# Reading a Binder Interface, Swap by Swap

The target is a DUF6950 domain-containing protein from Rhodobacterales.

Target sequence: MGDVMQDRPEMLLHYLRGVRLRWSGFRPGRVDCANYAHGWYKLVTGTDIRARLGIEYTTLQEGKEALRAKGYRDLAALAASYMPEVDTADAALGDIAALSDGSEIILGIIGGPQVHVLTLAGPSVLSRCKAERVFRP

Starting binder: MDELFKEVVKYKGKKLGEEAAKELVRELKEAFIKSASEEMFEEIKNSKNIREKAFAVFFVYDNYKNSQ

Predicted structure:
Amino acid sequence: MGDVMQDRPEMLLHYLRGVRLRWSGFRPGRVDCANYAHGWYKLVTGTDIRARLGIEYTTLQEGKEALRAKGYRDLAALAASYMPEVDTADAALGDIAALSDGSEIILGIIGGPQVHVLTLAGPSVLSRCKAERVFRP
Amino acid sequence: MDELFKEVVKYKGKKLGEEAAKELVRELKEAFIKSASEEMFEEIKNSKNIREKAFAVFFVYDNYKNSQ
Repeated sequence: MGDVMQDRPEMLLHYLRGVRLRWSGFRPGRVDCANYAHGWYKLVTGTDIRARLGIEYTTLQEGKEALRAKGYRDLAALAASYMPEVDTADAALGDIAALSDGSEIILGIIGGPQVHVLTLAGPSVLSRCKAERVFRP
Repeated sequence: MDELFKEVVKYKGKKLGEEAAKELVRELKEAFIKSASEEMFEEIKNSKNIREKAFAVFFVYDNYKNSQ
């Protein structure tokens, strides 16, 4: 009895609503693009990657350095170590997308026609055509 | 135009009475008129399945309602 079967789209709506309603500013290490995607990953899988790696940071540069110290060149490499990669043409609702933002790799969540990302201005969307790599939690 | 919203309401609102379903369609349409670009509407309309259409439609709707 204990398991509640949740519809993946409704789970994602609920997750995104929660982030939006609690939005109080971009905070590297707590409220940023990596933690946005990770929160969804943790909800779906029950696995806490942040806890396993023990990564803490308060600036985005510190975060990048900490990731590389753990042997990951970027966030896409981290995602690939925890999730199977799928063809971008096969991306589905709830998948984790990696995409370029200037010279940096950021993470987002596939929501159908859009990728949901967390920016300095808050939760936002991009066309899913911007997804360069896709991983399935 | 109304076809997308009717399709989504049929999928998600199976337990709604006829009048409630019509009202929901109207509310979804209002949300898109007030808060979505034509490009966003076309992307959603062309989604590959009803689950993604419904997600995207209700994402727009939820954002609109919270801005009120």

The site on the target mixes several characters. One helix offers P9, E10, L12, L13, L16, R17, R20 and L21, so greasy leucines sit beside positive arginines. Strand residues Q114, H116, P123, S124 and V125 lie nearby, as do R128 and loops holding D7, L93, G111, G112 and P113. The binder is a 68-residue bundle of four helices. Structures and binding effects here are all calculated, not measured.

The model finds no dependable placement for the starting binder, so its contacts are unknown. It serves as the first baseline.

## K48->W / D62->Y

Problem: K48 lies in the loop before helix 4, and D62 lies in that helix. Both charged residues become aromatic. What they touch beforehand is unknown. Does the pair help?

Solution: The pair is computed to be unfavorable, and the baseline stays. No reliable pose appears, so contacts cannot explain the result. Losing D62's negative charge may hurt at a site containing arginines.

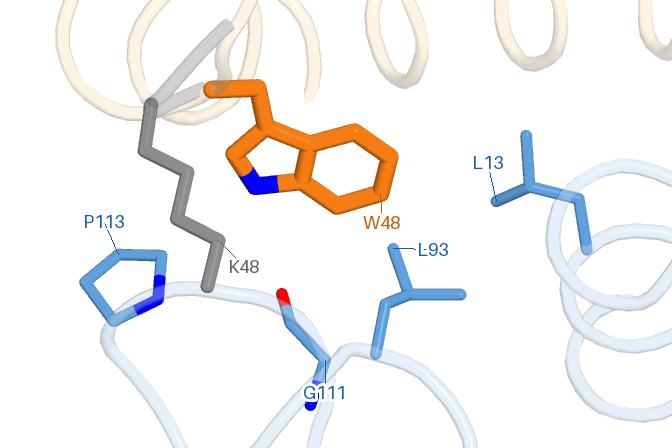
Close-up of K48->W, with the old side chain gray, the new one orange and target residues L13, L93, G111 and P113 blue; the old binder is laid onto the new pose. Throughout, dashed lines are the polar contacts of just the one model drawn; the text counts only contacts that most of the models share.

## K12->F / N66->R

Problem: K12 in helix 1 becomes a nonpolar ring, and N66 near the end of helix 4 gains a positive charge. Their earlier contacts are unknown. Is binding likelier?

Solution: This double swap is less likely to bind, by the model, and is dropped. The placement remains unclear. One possible reason is that R66 brings positive charge to a site that already has arginines.

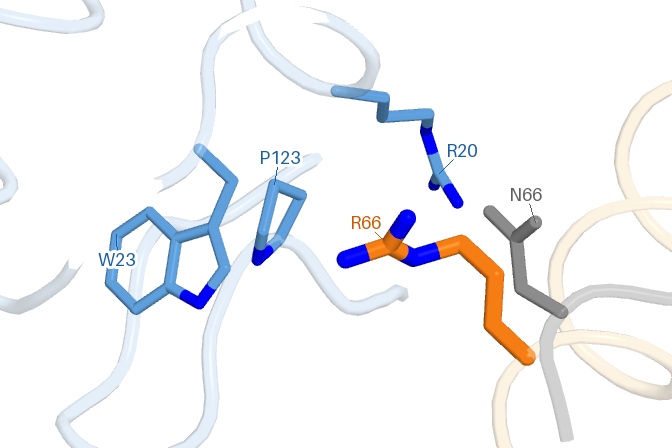
Close-up of N66->R with target residues R20, W23 and P123, the old binder laid onto the new pose.

## R51->E / A56->R

Problem: Both residues are in helix 4. One reverses its charge, while the other changes from small to long and charged. Neither has a known contact. What follows?

Solution: Predicted binding is weaker, so the baseline is unchanged. There is still no trustworthy pose. The added size at 56 may be a burden, but the two effects cannot be separated.

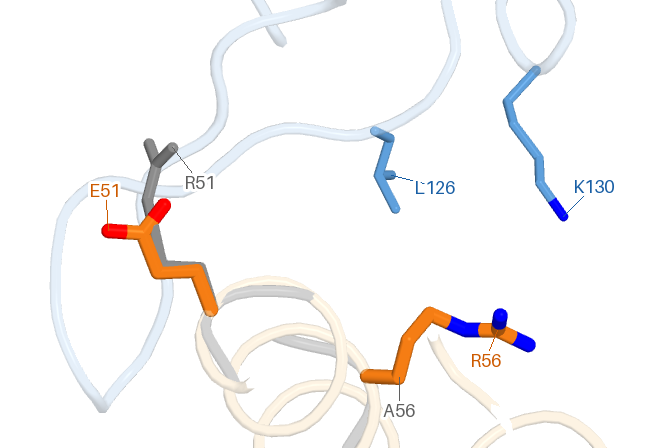
Close-up of R51->E / A56->R with target residues L126 and K130, the old binder laid onto the new pose.

## E43->V / R51->Y

Problem: E43 in helix 3 becomes nonpolar, and R51 in helix 4 becomes aromatic. Again, the old contacts are unknown. Does trading two charges for greasier side chains pay?

Solution: The combination is expected to be a weaker binder and is not kept. The model gives no firm contacts, so the cause stays open.

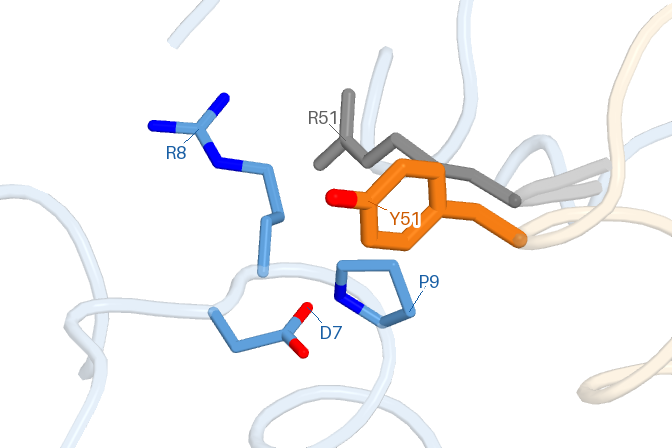
Close-up of R51->Y with target residues D7, R8 and P9.

## E52->Y / F55->I

Problem: In helix 4, acidic E52 becomes a tyrosine and aromatic F55 a smaller isoleucine. No earlier contacts can be given. Is this an improvement?

Solution: The change is predicted to diminish binding, and the baseline holds. With no settled pose, only a guess is possible: Y52 lacks the negative charge that could suit the target's arginines.

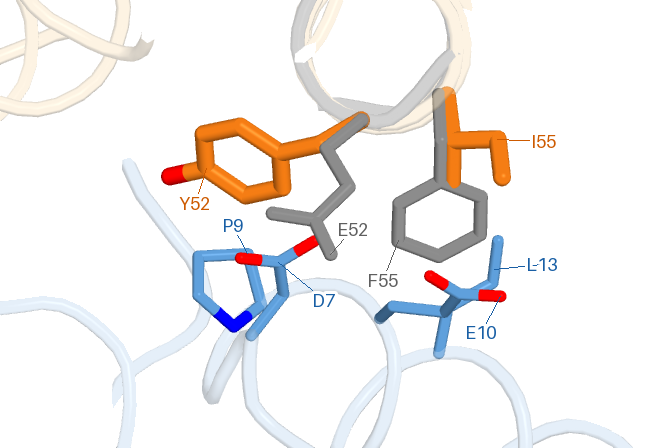
Close-up of E52->Y / F55->I with target residues D7, P9, E10 and L13, the old binder laid onto the new pose.

## F59->Y

Problem: This helix 4 swap keeps the aromatic ring and adds a hydroxyl. What F59 touches is unknown. Can so small a change matter?

Solution: Yes. It is predicted to boost binding, and Y59 enters the baseline. The model now places the ring against the target's L13, L16, H116 and V125. A ring with a polar edge plausibly suits this mix of greasy and polar neighbors.

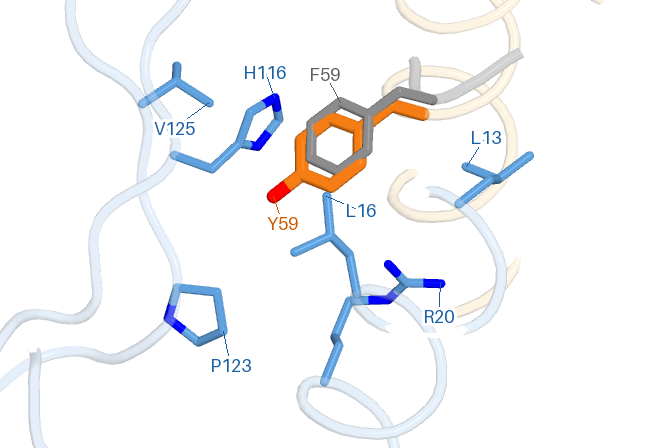
Close-up of F59->Y with target residues L13, L16, R20, H116, P123 and V125.

## V60->I / D62->E / N66->E

Problem: V60 has no steady contact with the target. D62 forms a salt bridge with R17, and N66 only grazes R20 and L21. What do three swaps along helix 4 do together?

Solution: The trio is more likely to bind, by the model, and all three become part of the baseline. E62 pairs with both R17 and R20, and E66 pairs with R20. I60 still has no steady contact. E52 gains a hydrogen bond to the backbone of L93, while Y59 loses L13 and N63 loses its hydrogen bond to R20. Longer or added acids probably suit the arginines, though no single swap earns the credit.

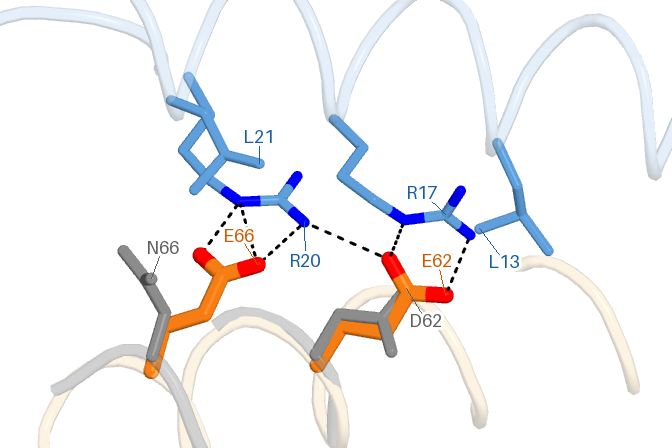
Close-up of D62->E / N66->E with target residues L13, R17, R20 and L21.

## E52->D

Problem: E52 hydrogen-bonds to the backbone of L93, packs against L93 and G112, and forms a salt bridge with R128. Aspartate keeps the charge on a shorter side chain. Is that enough?

Solution: Predicted binding is essentially unchanged, and E52 stays. D52 keeps only its packing on G112. The retained negative charge may compensate, but the lost contacts do not explain so level a result.

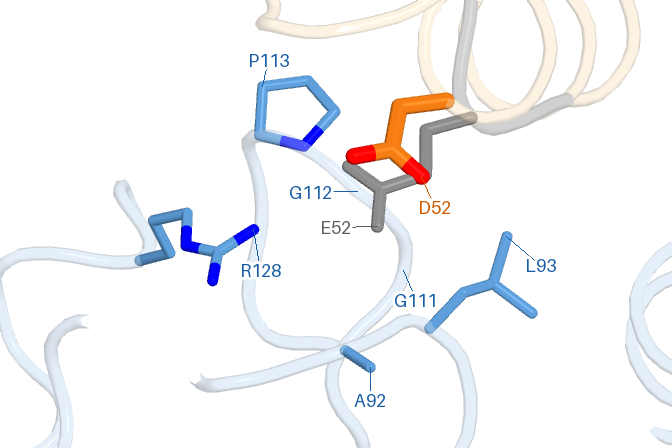
Close-up of E52->D with target residues A92, L93, G111, G112, P113 and R128.

## E43->V / E52->I / F55->Y

Problem: E43 hydrogen-bonds to S127. E52 holds L93, G112 and R128 as before. F55 packs among P9, L12, L13, L16, L93, G111 and H116. What happens when all three change?

Solution: The triple swap is computed to be strongly unfavorable, and the baseline survives. The confident pose vanishes. I52 cannot form a salt bridge with R128, a likely part of the trouble, but the shares of blame are unknown.

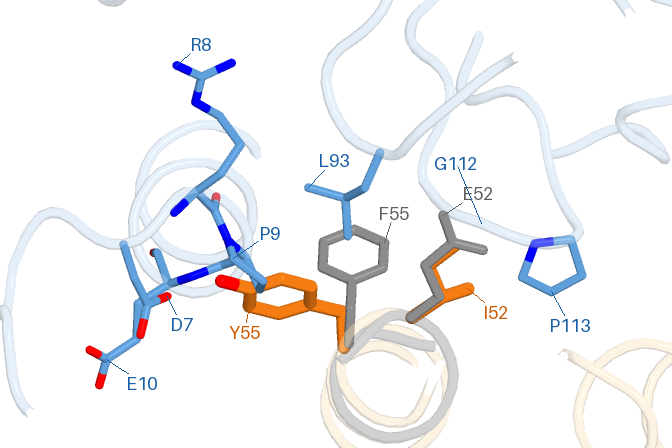
Close-up of E52->I / F55->Y with target residues D7, R8, P9, E10, L93, G112 and P113, the variant laid onto the earlier design's pose.

## Y59->F

Problem: Y59 packs on L16, H116 and V125. Phenylalanine keeps the ring and removes the hydroxyl. Is the hydroxyl dispensable?

Solution: Apparently not: the reversal is expected to be a weaker binder, so Y59 remains. F59 touches the same three residues, and E43 even gains packing on P113. The contacts therefore do not show the cause, though the lost polarity is the natural suspect.

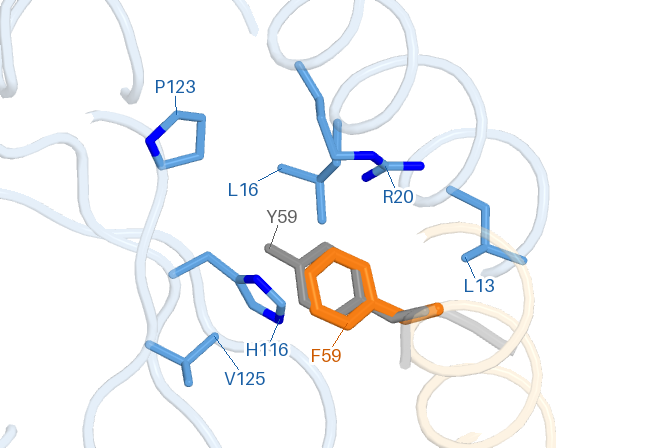
Close-up of Y59->F with target residues L13, L16, R20, H116, P123 and V125.

## A56->I

Problem: Small A56, in helix 4, packs on the target's P113. Would a larger nonpolar side chain grip better?

Solution: No. Predicted binding is far weaker, and A56 is retained. The dependable pose disappears with this one swap, suggesting that there is little room for bulk beside P113.

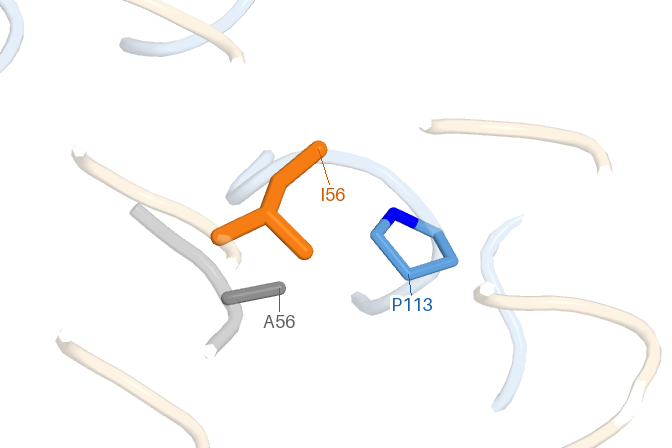
Close-up of A56->I with target residue P113.

## M40->E / I44->Q / R51->L

Problem: In helix 3, M40 lightly touches Q114 and V125, and I44 brushes P113. In helix 4, R51 packs on P9. Can the first two turn polar while R51 turns greasy?

Solution: Together they are predicted to diminish binding severely, and none is adopted. The pose is no longer confident. Polar side chains may suit V125 and P113 poorly, but the swaps are not tested apart.

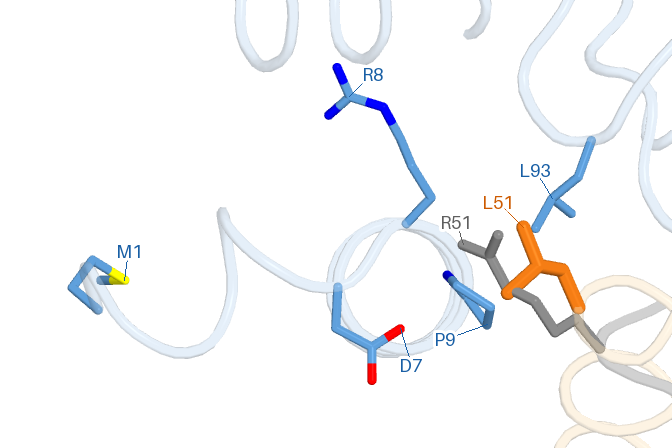
Close-up of R51->L with target residues M1, D7, R8, P9 and L93.

## K12->V / E52->Y

Problem: K12 lies close to E10, touching it only lightly. E52 still bonds to L93's backbone, packs on L93 and G112, and pairs with R128. What if both charges go?

Solution: The model makes this pair much less likely to bind, and the baseline stands. No confident placement survives. Each lost charge faced an opposite one on the target, a plausible reason for the drop.

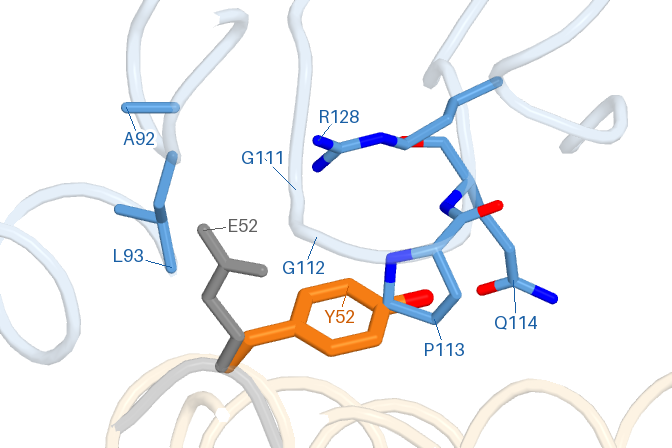
Close-up of E52->Y with target residues A92, L93, G111, G112, P113, Q114 and R128, the variant laid onto the earlier design's pose.

## F55->V

Problem: F55 packs on P9, L12, L13, L16, L93, G111 and H116. Valine is nonpolar but much smaller. Does trimming this side chain cost binding?

Solution: It does the opposite: V55 is computed to be favorable and joins the baseline. It keeps P9, L13 and L93 and gives up the rest, while E66 gains packing on R20. Fewer contacts do not explain a gain; perhaps the smaller side chain simply fits more easily.

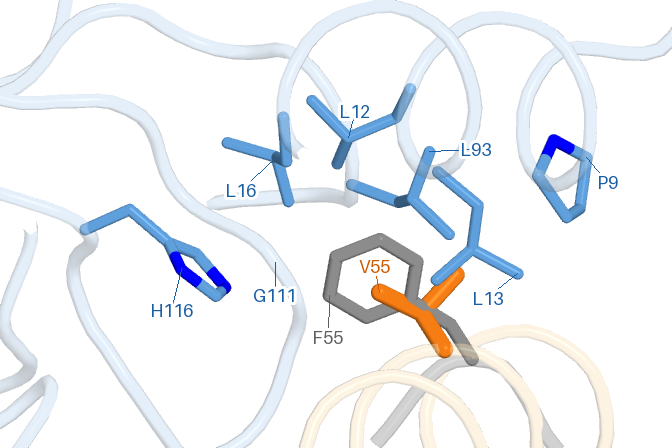
Close-up of F55->V with target residues P9, L12, L13, L16, L93, G111 and H116.

## E52->D, revisited

Problem: With V55 in place, E52 has the same contacts as before: L93, including its backbone, G112 and R128. Does the shorter acid now behave differently?

Solution: The model sees no real difference, and E52 stays. D52 again packs only on G112. Keeping the negative charge may matter more than the side chain's exact length.

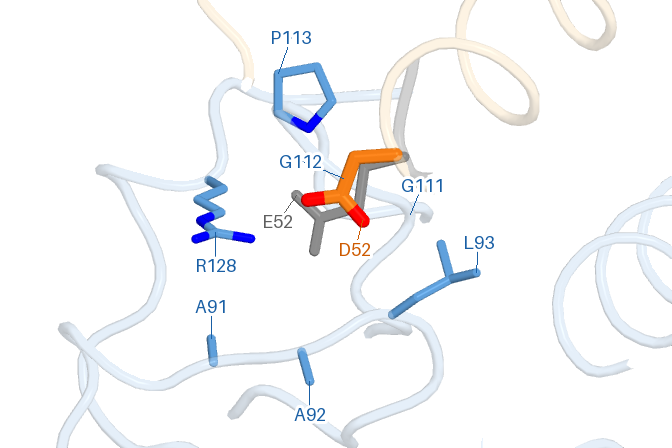
Close-up of E52->D with target residues A91, A92, L93, G111, G112, P113 and R128.

## R51->E

Problem: R51 packs on the target's P9. Glutamate reverses the charge. Does the sign matter here?

Solution: Hardly, it seems: predicted binding stays level, and R51 is kept. E51 packs on P9 too, and P9 has no charge to favor either sign.

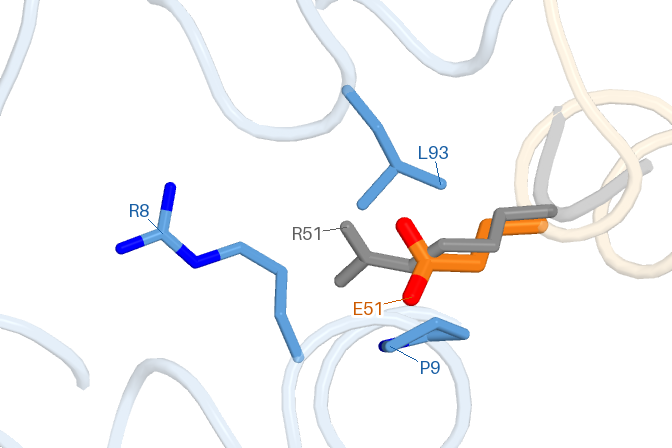
Close-up of R51->E with target residues R8, P9 and L93.

## E43->D / N63->V

Problem: E43 barely reaches P113 and S127, while N63 in helix 4 packs on R20. One swap shortens an acid; the other replaces a polar side chain with a nonpolar one. What is the joint effect?

Solution: The pair is predicted to boost binding, and both swaps enter the baseline. D43 grazes only P113, V63 still packs on R20, and E66 loses its packing there. These contacts do not account for the gain, nor show which swap drives it.

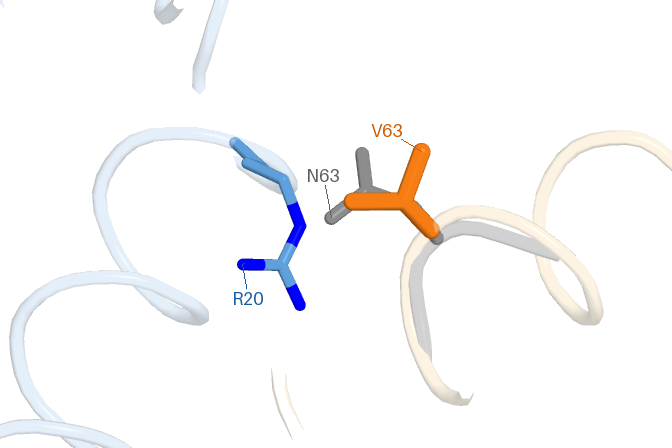
Close-up of N63->V with target residue R20.

## E30->K / R51->E / E52->D

Problem: E30 in helix 2 has no steady target contact. R51 packs on P9, and E52 keeps its contacts with L93, G112 and R128. Does changing all three charged residues shift the balance?

Solution: Predicted binding barely moves, and the baseline is kept. K30 remains without steady contact, E51 stays on P9, and D52 holds G112 and the salt bridge with R128 but loses L93. The preserved acid at 52 may help explain the tolerance.

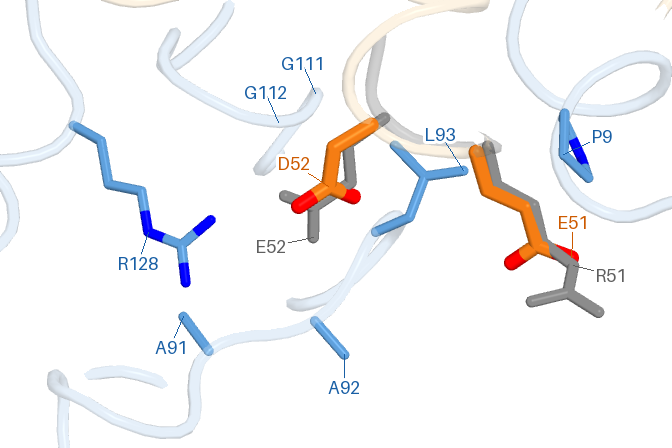
Close-up of R51->E / E52->D with target residues P9, A91, A92, L93, G111, G112 and R128.

## The resulting design

The overall best is the baseline carrying E43->D, F55->V, F59->Y, V60->I, D62->E, N63->V and N66->E. It is predicted to bind far better than the starting binder, with a confident pose.

Final binder: MDELFKEVVKYKGKKLGEEAAKELVRELKEAFIKSASEEMFEDIKNSKNIREKAVAVFYIYEVYKESQ

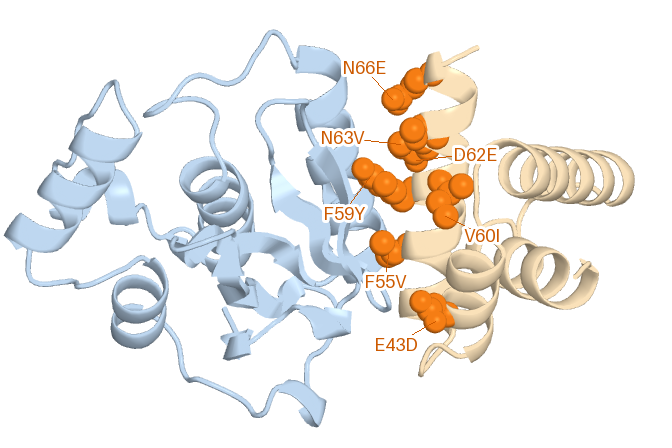
The whole final complex, with the target pale blue, the binder pale orange and the side chains that differ from the start shown as orange spheres.

## What this target wants from a binder

The predictions favor a helix 4 that carries most of the interface. At 59 they favor tyrosine: its ring packs on L16, R20, H116 and V125, and phenylalanine fares worse although it makes similar contacts. At 55, a modest nonpolar valine against P9, L13 and L93 does better than phenylalanine. At 56, alanine suits P113, and isoleucine is heavily penalized.

Charge matters nearby. An acid at 52 faces R128, and glutamate and aspartate score alike; tyrosine and isoleucine appear only in losing combinations. Glutamates at 62 and 66 match R17 and R20, though they arrived together with I60. Arginine at 66 and tyrosine at 62 also lost in company, so the warning against them is softer.

Position 51 accepts either charge beside P9. Valine at 63 and aspartate at 43 came in together, so their separate value is open. In the final model, K12 pairs with E10, K48 hydrogen-bonds to the backbone of A91 despite sitting near R128, and I44 packs on P113. Replacements at these three were tried only in losing groups, so keeping them is the cautious choice.

In short, the predictions favor acids facing the arginines, compact nonpolar side chains by the prolines and leucines, and a tyrosine near H116. They disfavor bulk at 56. Whether any of these designs truly binds remains unknown.